# Nanobody substitutions against a bacterial macro domain protein

The target was a macro domain-containing protein from Pseudomonadota, possibly one domain of a longer chain. The site consisted mostly of loops bearing aromatic, aliphatic and glycine residues, beside a helix with charges of both signs.

Target sequence: MSTPEIIFVFGSNVNGFHAGGAARYALDHYGAIWGAGYGLQGNAYAIPTMDHEMQTLSVDAIADHVAEFISFARERQQMSFLVTAIGCGIAGHDPADIGPLFAGVPENVFLSGKLTAALR

Starting nanobody (VHH) sequence: QVKLQESGGGLVQPGESLTLSCAVSVRNFSEASLGWYRQAPGKQREMVASILDDGRTFYLDSVKGRFTVSRDNTKNTVKLQMNSLKPEDTAIYYCNAIDYRGGRLSLYWGQGTQVTVSS

In silico complex, binder last:
């Protein structure tokens, strides 16, 4: 029986320029990979919230990436995913718009308080 | 206004060296992350080397050991030393700067400089 691996889930730009905010924290502390804009990297997982021109993705585009993340997490119960308020920092979306995208996440996904509040 | 100006490109033989330089007029250069990207005809632009504000460097696997990125915070320049050049390195090389200020990321690109490695 292994100890759960902790994965820091952060909002990224598709270029993987982890220069600030939660992405920089992931680069500094969770092994996020400079130049990798999506998916598992080190002990971090990138959900794109901004495009290659640093423009905010629509909620619908973010929803597609969140769905991919949820599928990924559901298949990996040995990992615990700590989800930041993706899309609500640099990308500027309201947590009320982002929170519903995480409805019904598996038990190994732990949402930030901002996102949890937005689900209610 | 932020400007990036590349120089140092040219035509060389395989095995030779070039040094690319980029003058960067961003407001607070020492806090910017800088990099070199390249685009060959018919291909997507790819990261070649990056150097962050804290000095960490990242390289494309195929250039590791041959290319070295460096920055000079007093001259506001970023350089790419390219050794043991191969025909596969032929591309337009772009410098970029990433500024994180006030909770915002800004991405700036240079105009590019051609590097051609002929057999």
């Amino acid at each position: 029986m292994s100890t759960p691996e902790i994965i820091f889930v952060f909002g990224s730009n598709v270029n993987g320029f982890h220069a600030g905010g939660a992405a920089r924290y992931a680069l500094d502390h969770y092994g996020a990979i400079w130049g990798a804009g999506y998916g598992l990297q080190g002990n971090a997982y990138a959900i794109p919230t901004m495009d290659h021109e640093m423009q905010t993705l629509s909620v619908d585009a973010i929803a597609d990436h969140v769905a991919e993340f949820i599928s990924f997490a559901r298949e990996r119960q040995q990992m615990s995913f700590l989800v930041t308020a993706i899309g609500c920092g640099i990308a500027g979306h309201d947590p009320a718009d982002i929170g519903p995208l995480f409805a019904g996440v598996p038990e190994n996904v732990f949402l930030s308080g901002k996102l949890t509040a937005a689900l209610r | 206004q932020v400007k990036l100006q590349e120089s140092g490109g040219g035509l060389v033989q395989p095995g030779e060296s070039l040094t690319l330089s980029c003058a960067v007029s961003v407001r607070n250069f020492s806090e910017a992350s800088l990099g070199w990207y390249r685009q060959a005809p018919g291909k997507q632009r790819e990261m070649v080397a990056s150097i962050l504000d804290d000095g960490r460097t990242f390289y494309l696997d195929s250039v590791k050991g041959r290319f070295t990125v460096s920055r000079d915070n007093t001259k506001n320049t970023v350089k790419l030393q390219m050794n043991s050049l191969k025909p596969e390195d032929t591309a337009i090389y772009y410098c970029n700067a990433i500024d994180y200020r006030g909770g915002r990321l800004s991405l700036y690109w240079g105009q590019g400089t051609q590097v051609t490695v002929s057999s």

All structures and effects on binding were computed with a model rather than measured. Residues were numbered sequentially along each chain, without an antibody scheme.

In the starting complex, binder Ser33, Ser50, Leu52, Phe58 and Ile98 surrounded target Trp34, while binder Tyr37, Ile98 and Leu107 met target Phe17. In CDR2, Asp53 and Asp54 formed salt bridges with target Arg24, and binder Arg56 paired with target Asp28. Each mutant was made from, and compared with, the best design so far, called the template.

## 1. Leu105 to Ser

Changing binder Leu105 to Ser had a negative predicted effect. This CDR3 leucine had rested against target Met54 and Ile90, which serine hardly reached. A small polar side chain probably covered the hydrophobic pair poorly, and a new contact between binder Ile98 and target Ala19 did not compensate.

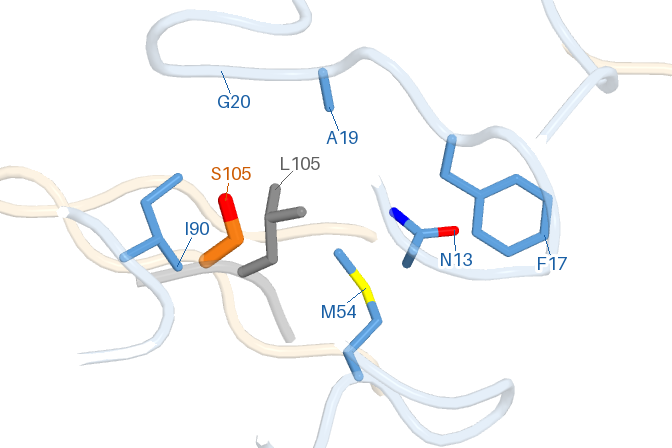
Leu105 to Ser, with the old side chain gray, the new one orange, and target residues including Met54 and Ile90 blue. Only one of the repeated predictions is pictured each time, with dashes for its possible hydrogen bonds; the text counts only contacts that most of the models share.

## 2. Asp54 to Ser, Leu105 to Ile

With Asp54 to Ser and Leu105 to Ile, the nanobody was far less likely to bind, by the model. No reliable complex emerged. Serine could not keep the salt bridge from CDR2 to target Arg24, a plausible cost, but this mutant alone could not separate the two substitutions.

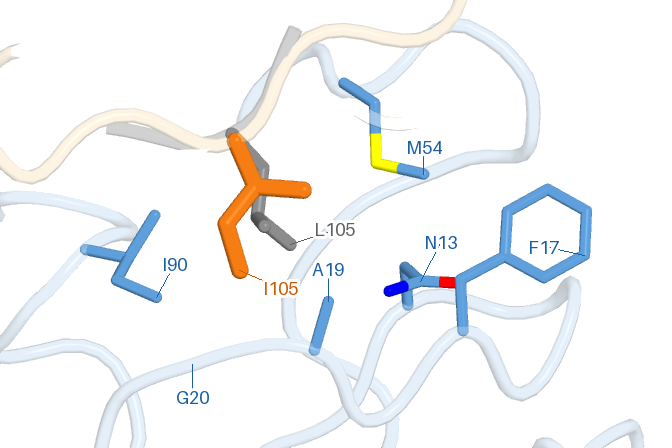
Leu105 to Ile, overlaid on the template's pose near target Phe17, Met54 and Ile90.

## 3. Tyr100 to Arg

The predicted effect of Tyr100 to Arg was negative. The CDR3 tyrosine had lain against target Gly20 and Ile90 and hydrogen-bonded to the backbone of target Gly21. Arginine lost these contacts and put a positive charge near target Arg24, probably adding repulsion. Target Met54 also exchanged its contact with binder Leu105 for one with binder Ile98.

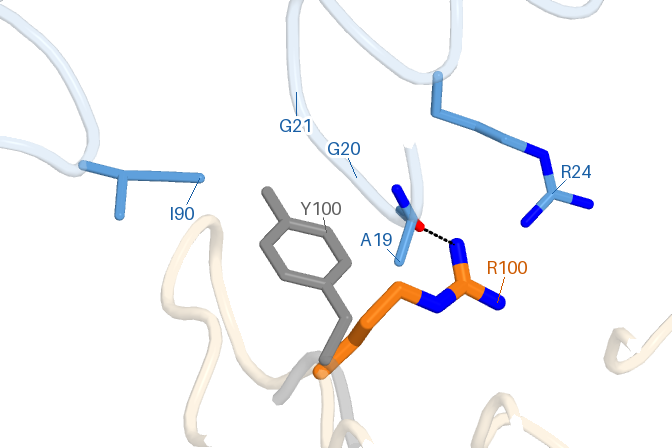
Tyr100 to Arg beside target Gly20, Gly21, Arg24 and Ile90.

## 4. Ser33 to Gly, Leu52 to Ile, Phe58 to Gln, Tyr100 to Asn

Together, Ser33 to Gly, Leu52 to Ile, Phe58 to Gln and Tyr100 to Asn had a strongly negative predicted effect. The model could not place the nanobody with confidence. The first three positions had all touched target Trp34, and replacing two aromatic rings with amides may have removed too much packing surface. No single substitution could be blamed.

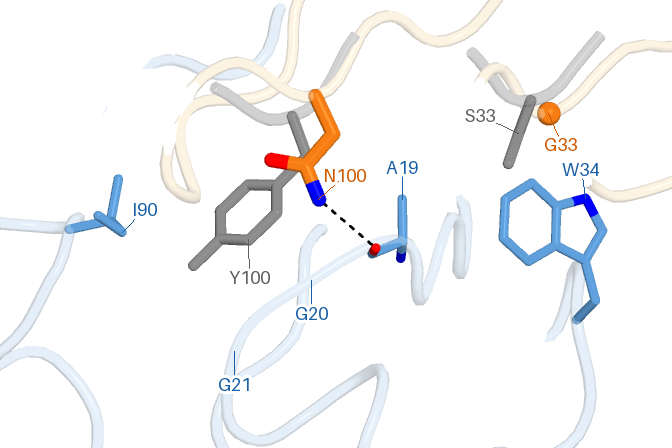
Tyr100 to Asn and Ser33 to Gly, with target Gly20, Gly21 and Trp34.

## 5. Leu105 to Ile

On its own, Leu105 to Ile left predicted binding about the same, and the starting design remained the template. Isoleucine kept the contact with target Met54 and traded target Ile90 for Met50. The position apparently accepted either hydrophobic isomer, suggesting that mutant 2 had suffered from Asp54 to Ser, alone or in combination.

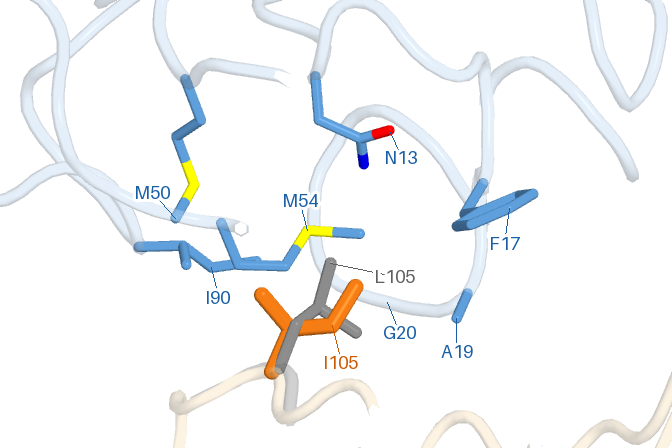
Leu105 to Ile among target Met50, Met54 and Ile90.

## 6. Ser33 to Phe, Phe58 to Tyr, Ile98 to Val, Leu105 to Ile

Combining Ser33 to Phe, Phe58 to Tyr, Ile98 to Val and Leu105 to Ile made binding more likely, by the model, and this mutant became the template. Phe33 in CDR1 and Tyr58 in CDR2 retained contact with target Trp34 while reaching target Ala19 and Ile33, respectively. In CDR3, Val98 still met target Phe17 and Trp34, and binder Ile105 lay against target Ala19 and Met54.

Binder Arg56 gained a hydrogen bond to the backbone of target Leu27. Meanwhile, binder Ser50 lost its hydrogen bond and packing with target Trp34, and binder Tyr100 lost its bond to target Gly21. Broader nonpolar coverage may have outweighed those losses, although the credit belonged to the set as a whole.

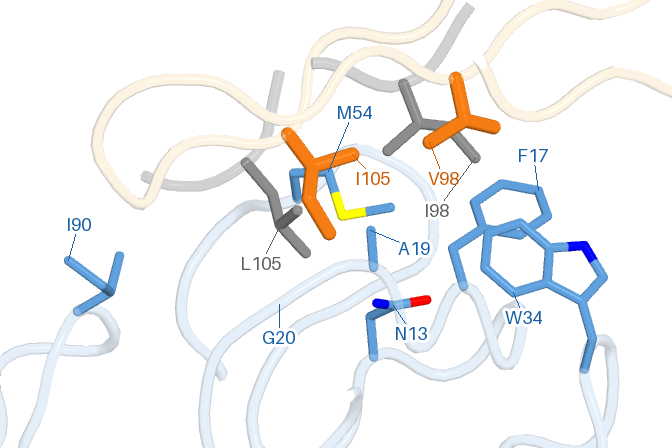
Leu105 to Ile and Ile98 to Val, with target Phe17, Ala19, Trp34 and Met54.

## 7. Leu52 to Ile, Asp99 to Arg

For Leu52 to Ile with Asp99 to Arg, the predicted effect was positive, and both were carried forward. Ile52 in CDR2 touched target Trp34 as leucine had, while position 99 in CDR3 made no lasting target contact before or after. The contacts did not explain the gain.

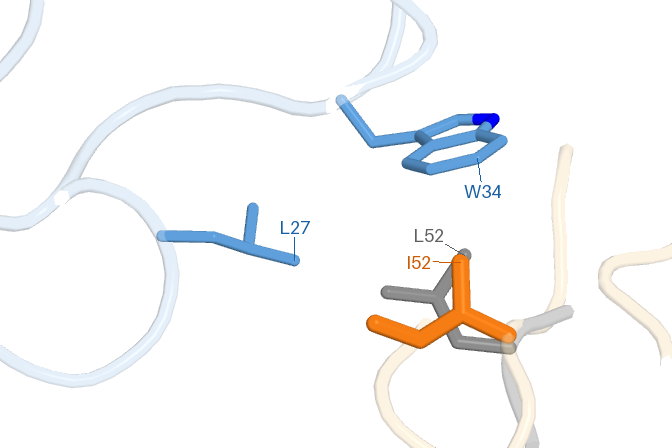
Leu52 to Ile near target Leu27 and Trp34.

## 8. Phe33 to Trp, Tyr58 to Trp, Ile105 to Tyr, Leu107 to Met

The model judged a mutant carrying Phe33 to Trp, Tyr58 to Trp, Ile105 to Tyr and Leu107 to Met much less likely to bind. It found no dependable binding geometry. The old side chains had covered target Phe17, Ala19, Ile33, Trp34 and Met54, and enlarging three of them at once may have overcrowded that surface.

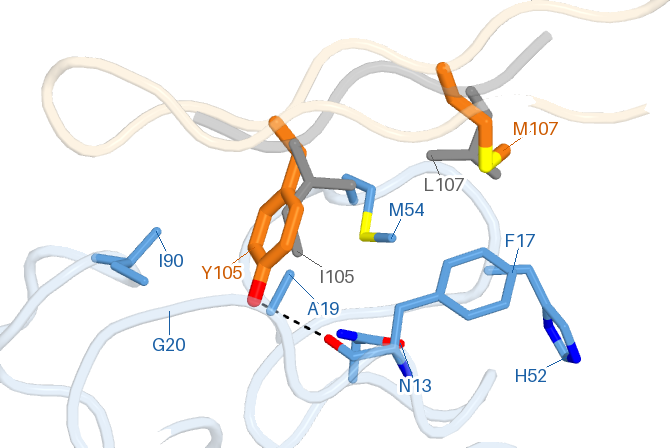
Ile105 to Tyr and Leu107 to Met, with target Phe17, His52 and Met54.

## 9. Phe33 to Leu, Tyr100 to Asp, Gly103 to Ala, Ile105 to Val

A large negative effect was predicted for Phe33 to Leu, Tyr100 to Asp, Gly103 to Ala and Ile105 to Val. All four positions kept their target partners, and binder Ser50 regained its hydrogen bond to target Trp34, so the contacts offered no clear cause. Possibly the smaller side chains buried less surface, or the charged aspartate was costly to shield from water against target Ala19 and Gly20.

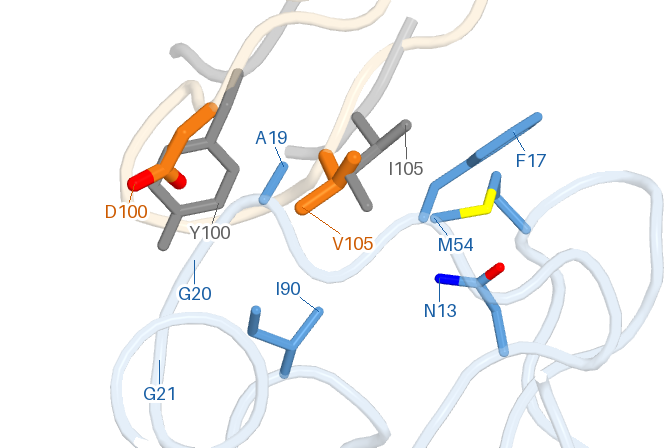
Ile105 to Val and Tyr100 to Asp near target Ala19, Gly20 and Met54.

## 10. Leu107 to Ile

Leu107 to Ile had a positive predicted effect and joined the template. This CDR3 residue still sat against target Phe17 and Met54, while Met47 in the binder framework gained contact with target Trp34. Isoleucine branches closer to the backbone than leucine, which may have helped the nanobody settle more snugly across the site.

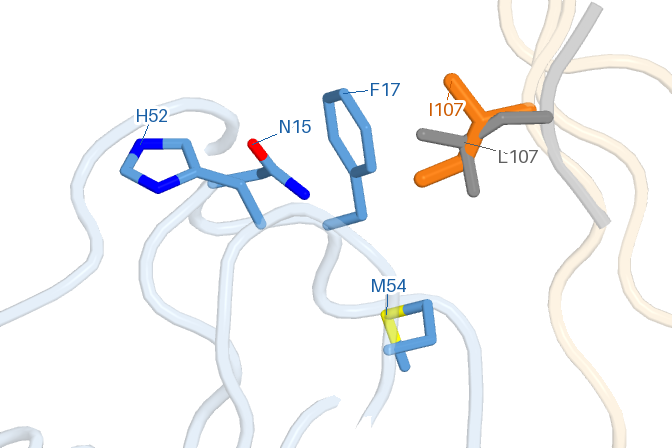
Leu107 to Ile beside target Asn15, Phe17, His52 and Met54.

## 11. Tyr100 to His, Ile107 to Leu

By the model, Tyr100 to His with Ile107 to Leu made binding less likely. Histidine preserved packing against target Ala19 and Gly20 and added a hydrogen bond to that alanine's backbone. Binder Leu107 kept the same partners, but binder Met47 lost target Trp34. Reversing the previous substitution could have accounted for the decline, leaving histidine's own effect uncertain.

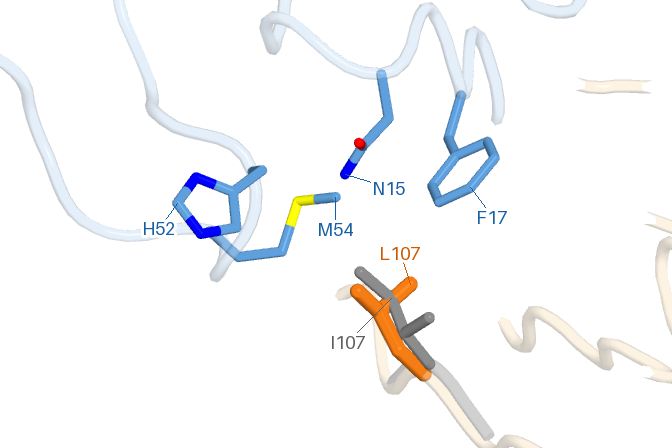
Ile107 to Leu with target Phe17 and Met54.

## 12. Asp54 to Glu, Ile105 to Leu

The pair Asp54 to Glu and Ile105 to Leu was predicted to have a negative effect. Despite keeping the charge, the longer glutamate lost the salt bridge to target Arg24. Binder Leu105 held target Met54 but not Ala19, binder Arg56 parted from target Leu27, and binder Met47 from target Trp34. Given the neutral exchange in mutant 5, glutamate seemed the likelier cause, though the template had since changed.

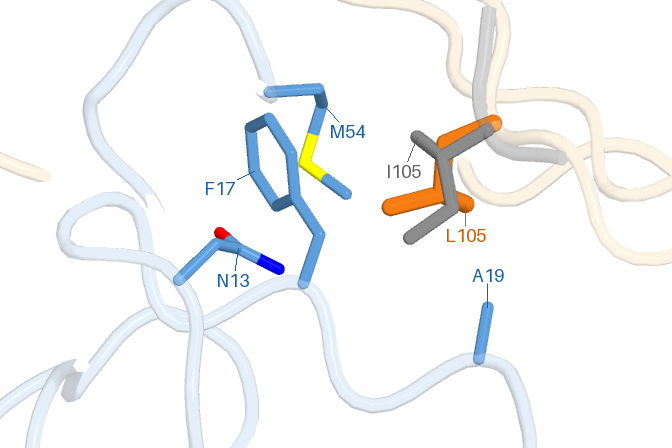
Ile105 to Leu near target Phe17, Ala19 and Met54.

## 13. Phe33 to Met, Arg56 to Ser, Tyr58 to His, Tyr100 to Ser

After Phe33 to Met, Arg56 to Ser, Tyr58 to His and Tyr100 to Ser, binding was far less likely in the model. Binder Ser56 lost the salt bridge to target Asp28 and all contact with target Leu27. Binder Met33 no longer reached target Ala19, binder His58 lost target Trp34, and binder Ser100 only grazed target Ala19. The bridge between binder Asp54 and target Arg24 also disappeared.

Binder Met47 shifted from target Trp34 to Gly35, and binder Ile52 picked up target Leu27, apparently too little to offset the lost packing and charge pairing.

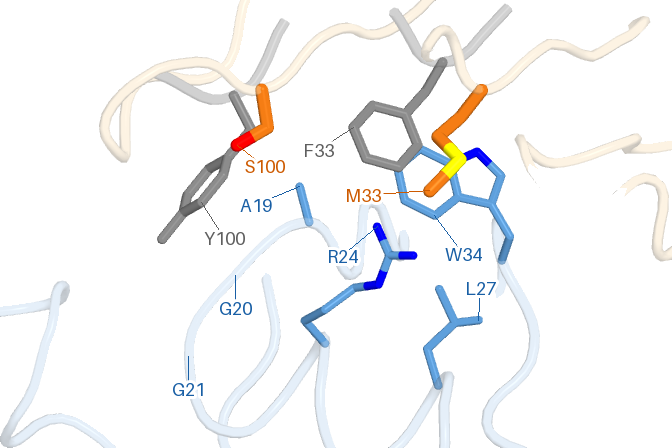
Phe33 to Met and Tyr100 to Ser, with target Ala19, Gly20 and Trp34.

## 14. Ser50 to Gly, Ile52 to Thr, Val98 to Ala, Gly103 to Arg

The predicted effect of Ser50 to Gly, Ile52 to Thr, Val98 to Ala and Gly103 to Arg was strongly negative. The nanobody's placement became uncertain. Trimming binder positions 52 and 98 probably reduced hydrophobic cover on target Trp34 and Phe17, while the arginine added bulk and charge where glycine had just brushed target Ile90.

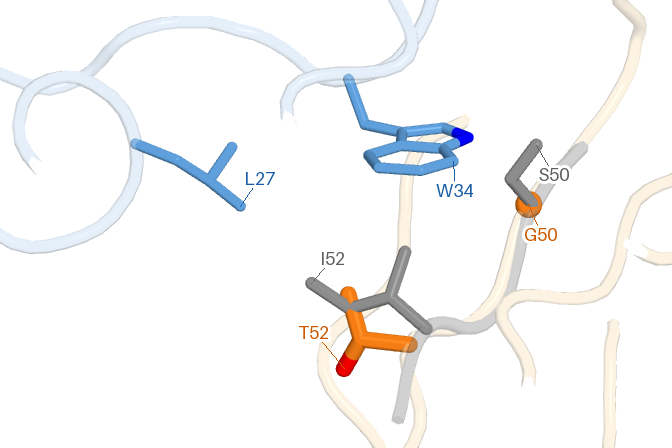
Ile52 to Thr and Ser50 to Gly, overlaid on the template's pose near target Leu27 and Trp34.

## 15. Ile52 to Leu, Arg99 to Leu, Gly102 to Arg, Ile107 to Leu

Ile52 to Leu, Arg99 to Leu, Gly102 to Arg and Ile107 to Leu left the nanobody much less likely to bind, by the model. The restored leucines at 52 and 107 kept the same partners, and CDR3 positions 99 and 102 still had no persistent target contact. Binder Met47 again lost target Trp34. The mutant undid substitutions from two earlier gains, but the contacts hardly explained so large a drop.

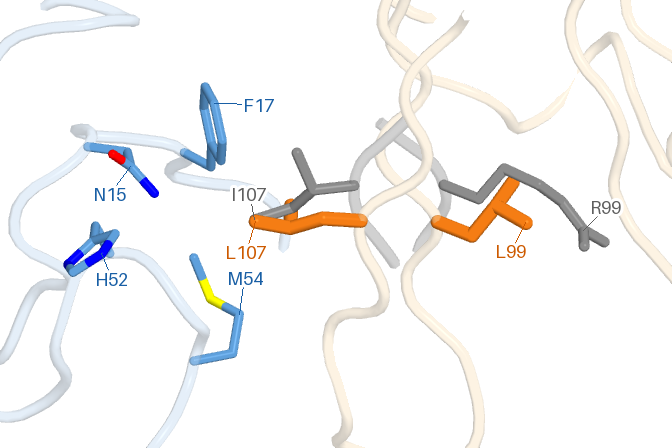
Ile107 to Leu and Arg99 to Leu, with target Phe17, His52 and Met54.

## 16. Phe33 to Asn, Ser50 to Pro, Tyr58 to Ile, Tyr100 to Leu

For Phe33 to Asn, Ser50 to Pro, Tyr58 to Ile and Tyr100 to Leu, the model predicted a large negative effect. It produced no convincing complex. The substitutions removed three rings that had covered target Ala19, Gly20, Ile33 and Trp34, and proline may also have distorted the CDR2 backbone.

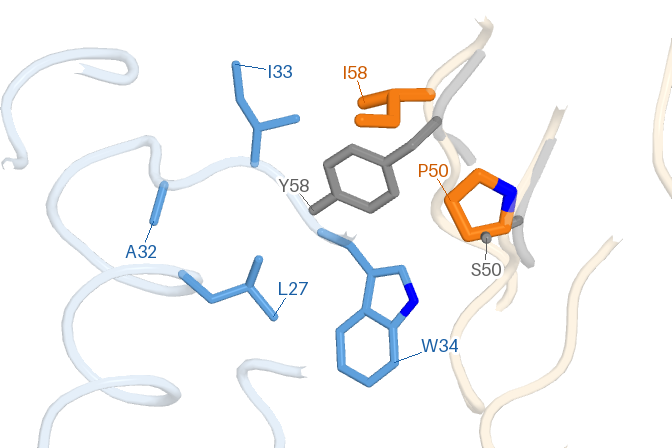
Tyr58 to Ile and Ser50 to Pro, overlaid on the template's pose near target Ile33 and Trp34.

## Final design and preferences of the site

Mutant 10 was the best design overall, with a confidently modelled interface and far better predicted binding than the start. It carried Ser33 to Phe, Leu52 to Ile, Phe58 to Tyr, Ile98 to Val, Asp99 to Arg, Leu105 to Ile and Leu107 to Ile.

Final sequence: QVKLQESGGGLVQPGESLTLSCAVSVRNFSEAFLGWYRQAPGKQREMVASIIDDGRTYYLDSVKGRFTVSRDNTKNTVKLQMNSLKPEDTAIYYCNAVRYRGGRISIYWGQGTQVTVSS

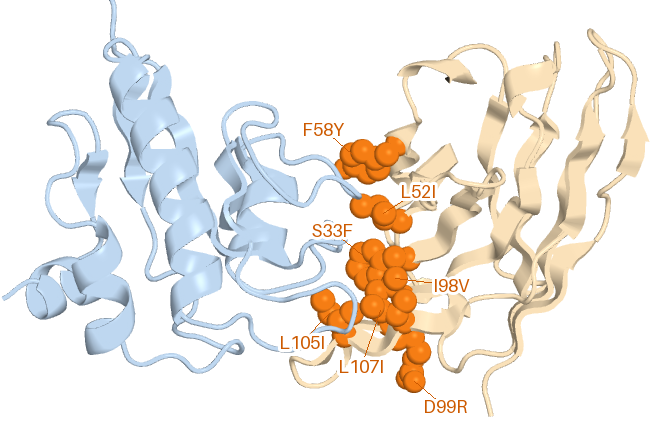
The final complex, with the target pale blue, the binder pale orange, and side chains differing from the start as orange spheres.

The predictions favored close hydrophobic cover of target Trp34, supplied by binder Phe33, Met47, Ile52, Tyr58 and Val98. Target Phe17 and Met54 suited medium-sized branched side chains at binder positions 98, 105 and 107, alongside framework Tyr37. Isoleucine over leucine at 107 was the only gain traced to one substitution. The favored design also kept binder Tyr100 against target Ala19 and Gly20, binder Asp53 and Asp54 opposite target Arg24, and binder Arg56 against target Leu27 and Asp28.

The model disfavored serine at binder position 105 and arginine at 100. Combined substitutions also argued, less directly, against altering binder Asp54 or Arg56, stripping the rings from positions 33, 58 and 100, or shrinking or enlarging several packing residues at once.